Changing a minibinder against a Paenibacillaceae fructose-2,6-bisphosphatase

Target sequence: MTKMKVAPVKVPWMISSSHDFASFTGYEEREVSVEMMCGFNKKRYEEVMTKLQDQYGDDIPDDEYNKAGNAIIKITFQPICLFTMYGKMEGYERYDFSMLDPYYDGRLSLGDEWDKTDICPNPGFYEVVESTVKEAFGFTSSRVKHWVLCAHDSCIDVLAYSFEWEEVEWGKAK

Starting binder, 76 residues: VADDEIFARVYILTEDGKAHSERMPVTEEEYGNLKEVVEKAAEEFGVPKSQIFVQLFRSLKDEEEYFAMLPPGELN

Predicted starting complex, target first:
Amino acid sequence: MTKMKVAPVKVPWMISSSHDFASFTGYEEREVSVEMMCGFNKKRYEEVMTKLQDQYGDDIPDDEYNKAGNAIIKITFQPICLFTMYGKMEGYERYDFSMLDPYYDGRLSLGDEWDKTDICPNPGFYEVVESTVKEAFGFTSSRVKHWVLCAHDSCIDVLAYSFEWEEVEWGKAK
Amino acid sequence: VADDEIFARVYILTEDGKAHSERMPVTEEEYGNLKEVVEKAAEEFGVPKSQIFVQLFRSLKDEEEYFAMLPPGELN
């Protein structure tokens, strides 16, 4: 079975490989929302740390350090068509991630490109190119997109028309 | 499913590339919990979760309205 190719979605963050998805809300007004911890590039880390040093001096609380390079990201898909969730190993079997080989092989630096462009080369959020799932289930309109989200232990597939994302305030994430 | 029964439409992809769908009743609590719906569907139909896709509807009328609003498919 030929693996489906994917392309990274252009976002400034990377889904944490150390945490699984935090929460789901679903199907109210044909929306599905997913929340997860994401990291950011070194440039953002340095900007946040400068603000924290201005605010706290040398007495930055440990929980503020933990937030310096990270955020909770909420992605909302709408209108939704299809959803599934499965183990990460099945994602490796289904999708071709070879576009990331230059970063895995050390031919390109993920961190340098991320700082240079403010776009993460490997965000853990991908669009499926020429989705066979769309065809198999009759969602063949070019307006329907097939996205894959990969976290620590799980992948999510979403077929939907569009997405939006936002950073959510710490302590308000559910 | 009854006319006003909440359900998932469960899409099942087999290894030979054939696909079909079934309706599976769900509870009000399950309606907002897509992870539980996928797990329930995988168990009920005896297939791995990676072969299951779902969508949720509050009634047969809700399903009908959804499909009436979809744009026409395009030939590949």

The site on this fructose-2,6-bisphosphatase included a strand carrying L82, F83, T84 and M85, a helix bearing V133, A136 and F137, and a neighboring stretch with Y27, E28 and R30. The binder's third strand ran alongside the target's strand, hydrogen-bonding to its backbone at F83 and T84. All structures and outcomes here were computed, and none was measured in an experiment.

Each step was made on the running best, initially the starting binder, and compared with it. Changes always refer to binder residues.

The first step, V54E/D62V, was predicted to be strongly deleterious. No reliable complex emerged, so only the old contacts offered clues. V54, in the third strand, had paired with the backbone of target F83 and touched its ring, while D62 had formed a salt bridge with target R30. Putting a charge against the ring or removing the bridge could each have hurt.

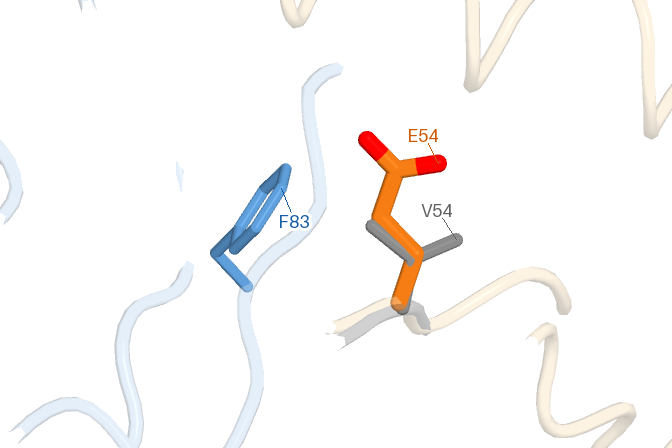
V54E beside target F83, with the old side chain gray, the new one orange and target residues blue, as in all the close-ups. The close-ups each come from a single predicted structure, whose polar contacts are dashed; some don't hold up in repeat predictions, and the text doesn't count them.

With V38K/L56I, predicted affinity decreased sharply, and the binder again could not be placed with confidence. V38, in the second helix, had also rested against target F83, where a charged lysine probably fitted poorly. The strand residue L56 had touched target Y27, and its replacement may have contributed.

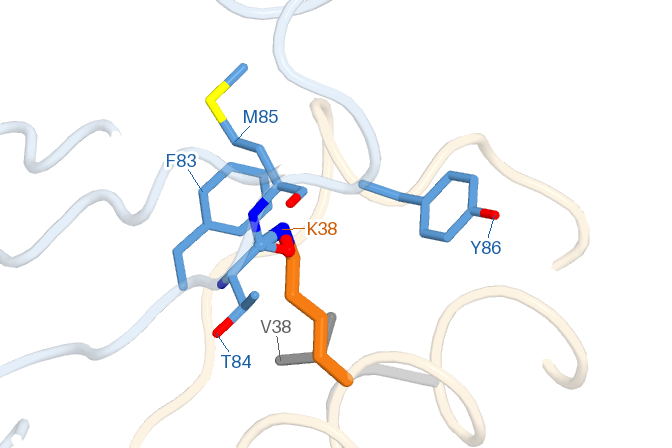
V38K with target F83, T84, M85 and Y86.

K35F/V38G, both in the second helix, was expected to be a weaker binder. Phenylalanine kept the contact that lysine had made with target M85, but glycine lost the one with F83. Having no side chain, glycine leaves a gap and tends to loosen a helix, which may explain the result.

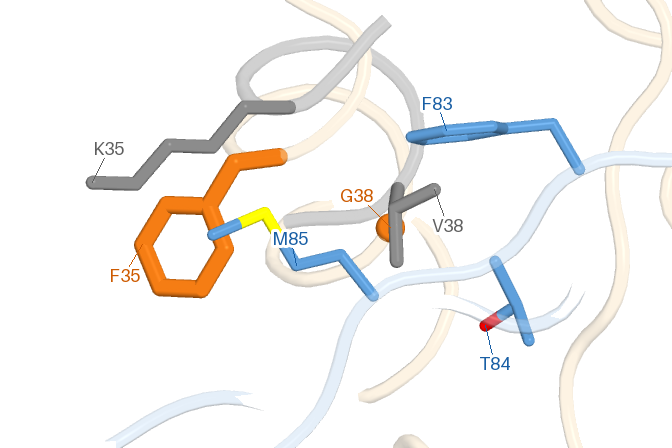
K35F/V38G with target F83, T84 and M85.

Next came Y11V/A19P, which was predicted to diminish binding. From the first strand, Y11 had spanned target L82, F137 and F139, whereas the shorter valine reached only F137. Proline kept alanine's contacts with target A136 and F137, though it may have strained the binder's second strand.

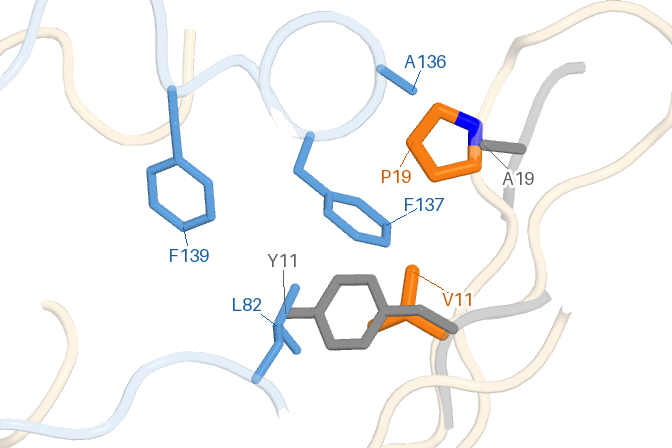
Y11V/A19P with target L82, A136, F137 and F139.

For F7Y/F53A, predicted binding was reduced. Position 7 had no lasting contact either way. F53, in the third strand, had lain against target L82, T84, V133, F137 and D157, and alanine retained only L82 and F137. Binder A19 also lost touch with target A136. An underfilled hydrophobic pocket seemed the likeliest cause.

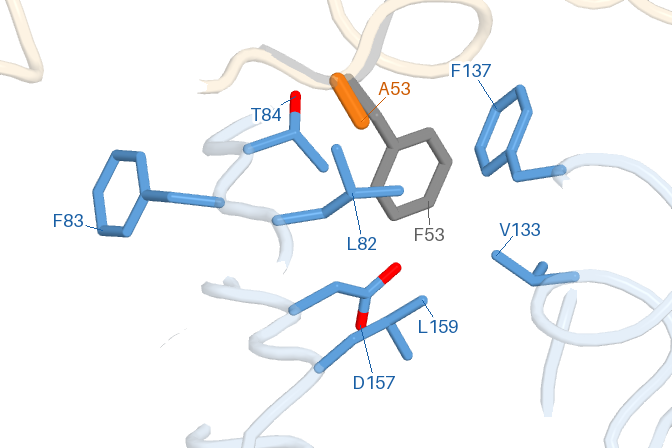
F53A with target L82, F83, T84, V133, F137, D157 and L159.

L34F/E74R was predicted to be deleterious. In the second helix, phenylalanine kept leucine's contacts with target Y27, V32 and F83 and added I80, but binder V54 lost its side-chain contact with F83. The larger ring may have crowded its neighbors. In the binder's tail, arginine gave up the glancing contacts E74 had made with target T140 and S141.

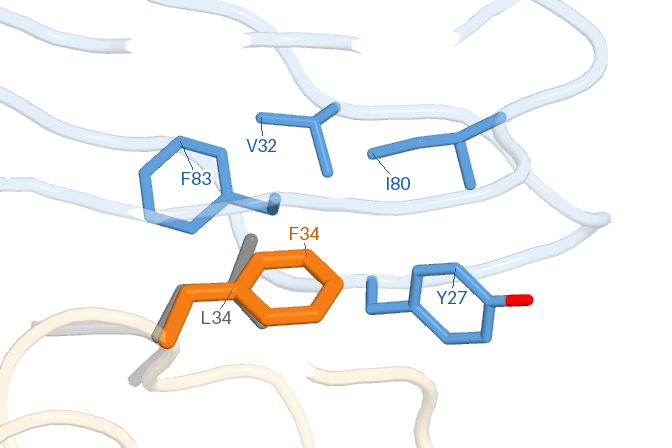
L34F with target Y27, V32, I80 and F83.

Predicted affinity decreased steeply with F53D/L56W. The complex could not be modelled reliably, but aspartate would have brought a negative charge into a largely hydrophobic pocket, near target D157. Tryptophan may also have been too bulky for the space beside target Y27.

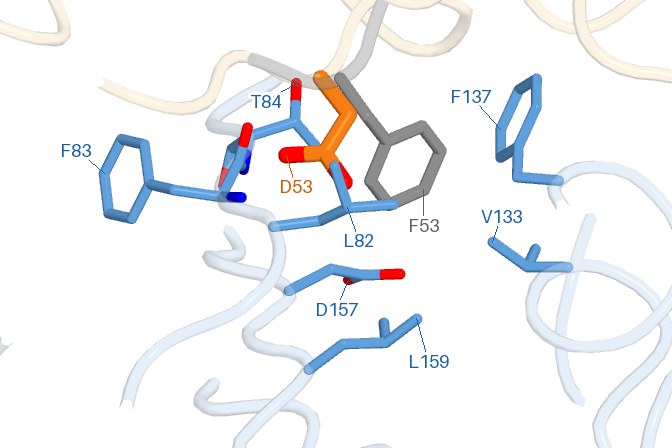
F53D, laid onto the earlier design's pose, with target L82, F83, T84, V133, F137, D157 and L159.

F53K/E74N was expected to be a much weaker binder. Lysine formed a salt bridge with target D157, but lost V133 and sat near the like charge of R94. Binder A19, K49 and S50 each lost a contact too. Neither the bridge nor a new hydrogen bond from N74 to the backbone of target S141 apparently made up for the missing ring.

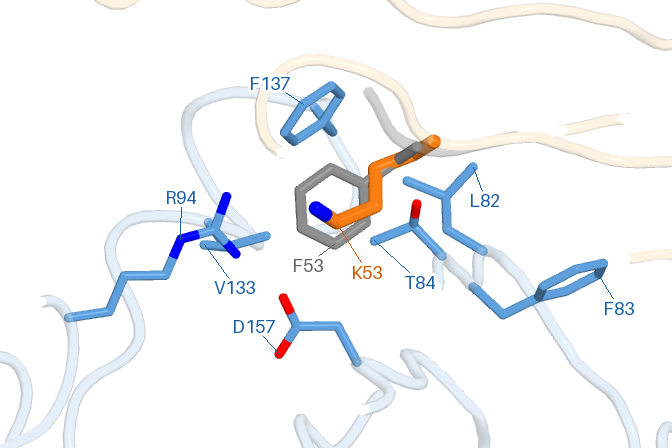
F53K with target L82, F83, T84, R94, V133, F137 and D157.

K35M/E74L was predicted to diminish binding. Methionine still touched target M85, leucine reached S141, V144 and Y161, and binder S50 gained a hydrogen bond to target E90. The only loss elsewhere was between binder P71 and target Y161, so the contacts did not readily explain the outcome.

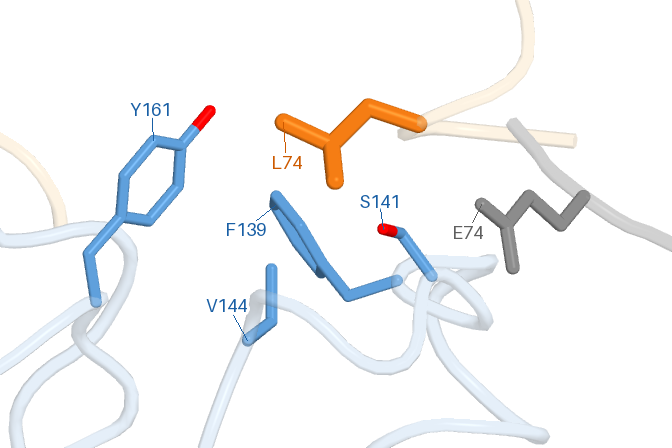
E74L, with the old binder laid onto the new pose, near target F139, S141, V144 and Y161.

F53V/N76D also decreased predicted affinity. Valine touched target L82, F83, T84 and F137 but fell short of V133 and D157, suggesting that hydrophobicity without reach was not enough. The terminal aspartate gained a backbone hydrogen bond with target G138, while binder P71 lost contact with target Y161.

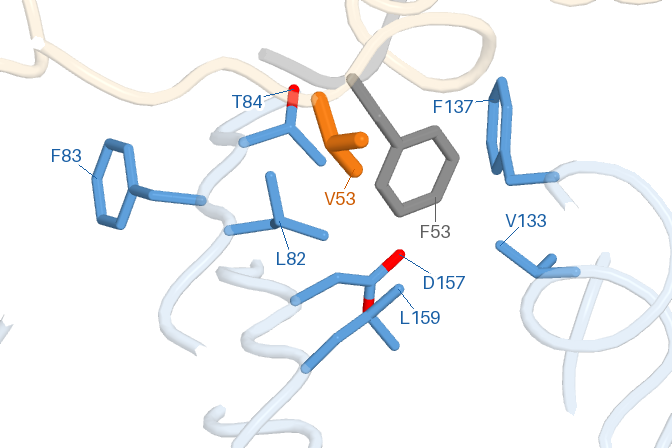
F53V with target L82, F83, T84, V133, F137, D157 and L159.

Under Y11W/G73K, predicted binding was greatly reduced. Tryptophan kept target L82 and F137 but lost F139, which binder E74 now touched instead. Lysine in the tail only grazed the target, as glycine had. A poorly fitting ring or a less flexible tail was possible, but these small contact differences did not account for so large a drop.

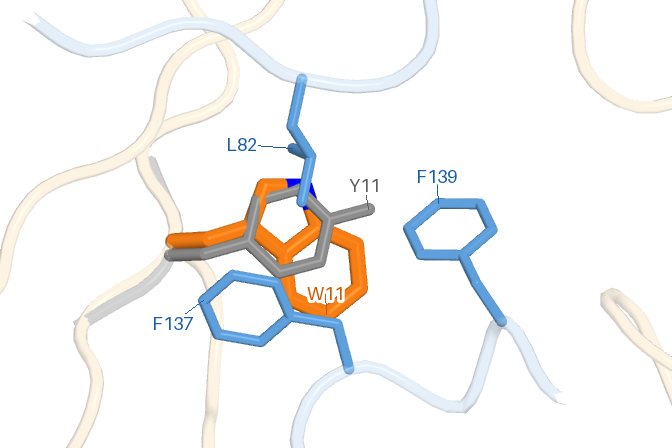
Y11W with target L82, F137 and F139.

E44I/Q55I was predicted to be roughly neutral, and the running best stayed. Position 44 made no steady contact with the target. In the third strand, isoleucine still touched target C81 but lost glutamine's hydrogen bond to its backbone and the contact with L82. Binder Y11 and V54 each shed a contact as well, so these interactions seemed dispensable in this setting.

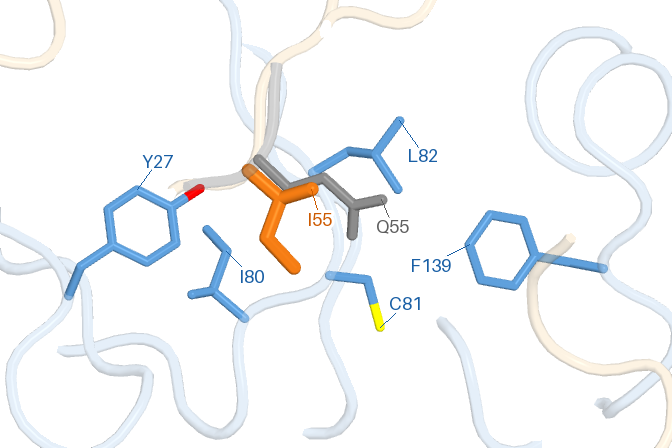
Q55I with target Y27, I80, C81, L82 and F139.

I52L/D62E was predicted to boost binding greatly and became the running best. Leucine kept the third strand's backbone hydrogen bond to target T84. Glutamate, in the third helix, had no steady contact in place of the salt bridge to target R30, and binder Y31 and P71 lost contacts with target Y27 and Y161, respectively. The contacts did not explain the gain, and neither change could be credited alone.

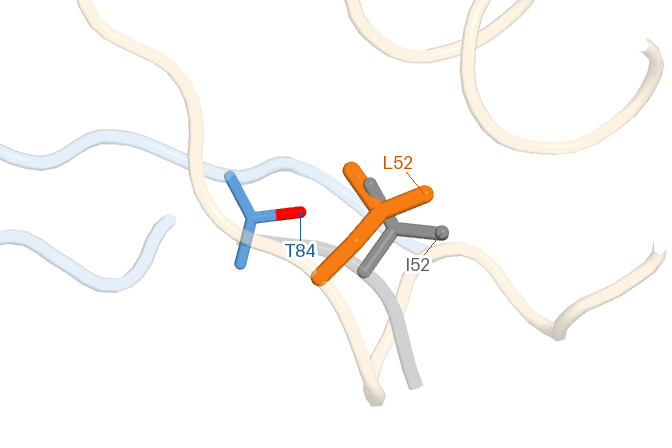
I52L with target T84.

Added to that design, A19H/Y66F increased predicted affinity, and both changes were carried forward. Histidine hydrogen-bonded to the backbone of target A136 while staying against F137. In the third helix, phenylalanine kept the contact with target R30 and added I80, a nonpolar neighbor suited to a ring without a hydroxyl. Binder Y31 regained target Y27, and binder L75 formed a backbone hydrogen bond with target F137. Either change could have helped.

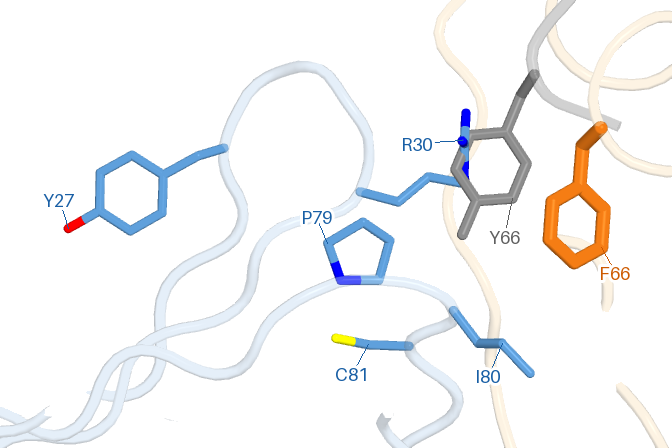
Y66F with target Y27, R30, P79, I80 and C81.

On the new running best, K18E/F53V was predicted to be highly deleterious, and no dependable pose was found. K18, in the second strand, had only brushed target A136, whereas F53 by now also reached target F83 and L159. Shrinking that ring was again the likelier cause, although the charge reversal could have added to it.

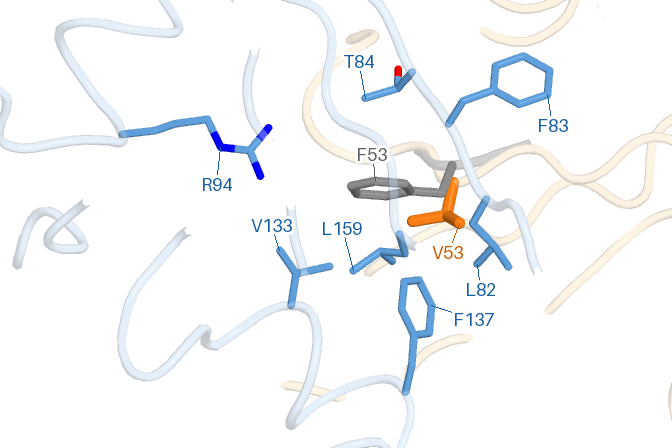
F53V, laid onto the earlier design's pose, with target L82, F83, T84, R94, V133, F137 and L159.

With H19F/L75E, predicted binding was sharply reduced. Phenylalanine touched target V133, A136 and F137 but could not make histidine's hydrogen bond. L75 had nestled against target L82, F137 and F139, and glutamate lost all of this along with the backbone bond to F137. Binder L13 lost F137 too. The charge probably pulled the tail off this hydrophobic patch, though the two changes were not separated.

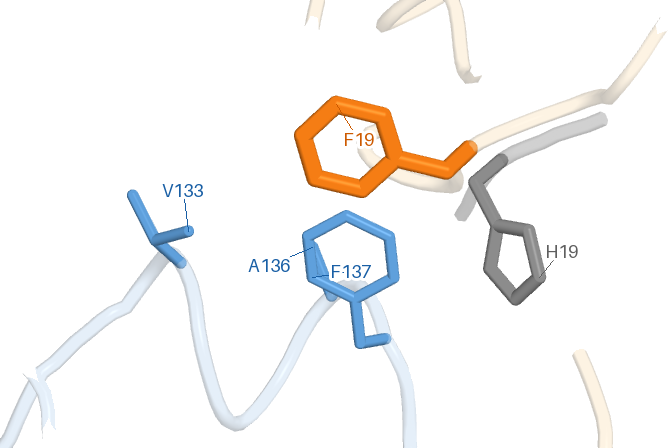
H19F with target V133, A136 and F137.

The overall best carried A19H/I52L/D62E/Y66F and was expected to be a much stronger binder than the start. Its interface was modelled with confidence, and in this final structure E62 did form a salt bridge with target R30.

Final binder: VADDEIFARVYILTEDGKHHSERMPVTEEEYGNLKEVVEKAAEEFGVPKSQLFVQLFRSLKEEEEFFAMLPPGELN

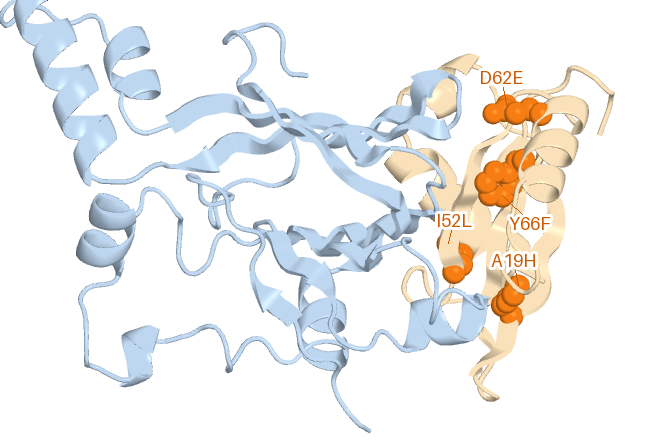
The whole final complex, with the target pale blue, the binder pale orange and the side chains that differ from the start as orange spheres.

Overall, the predictions favored a binder that paired its third strand with target F83 and T84 and covered the hydrophobic surfaces on either side. The clearest preference was for phenylalanine at binder position 53, reaching target L82, V133 and F137, since every variant with a smaller or charged residue there fared worse. Around target F83, they favored the aliphatic binder residues L34, V38 and V54. Around target L82 and F137, they favored binder Y11 and L75, with H19 bonding to the backbone of target A136. Binder L52 with E62, and H19 with F66, were favored as pairs, with E62 and F66 lying against target R30.

The predictions argued against putting charges on these hydrophobic surfaces, shrinking the side chains that covered them, or enlarging those at binder positions 11 and 34. Because changes always came in pairs, each single-position preference remained an inference.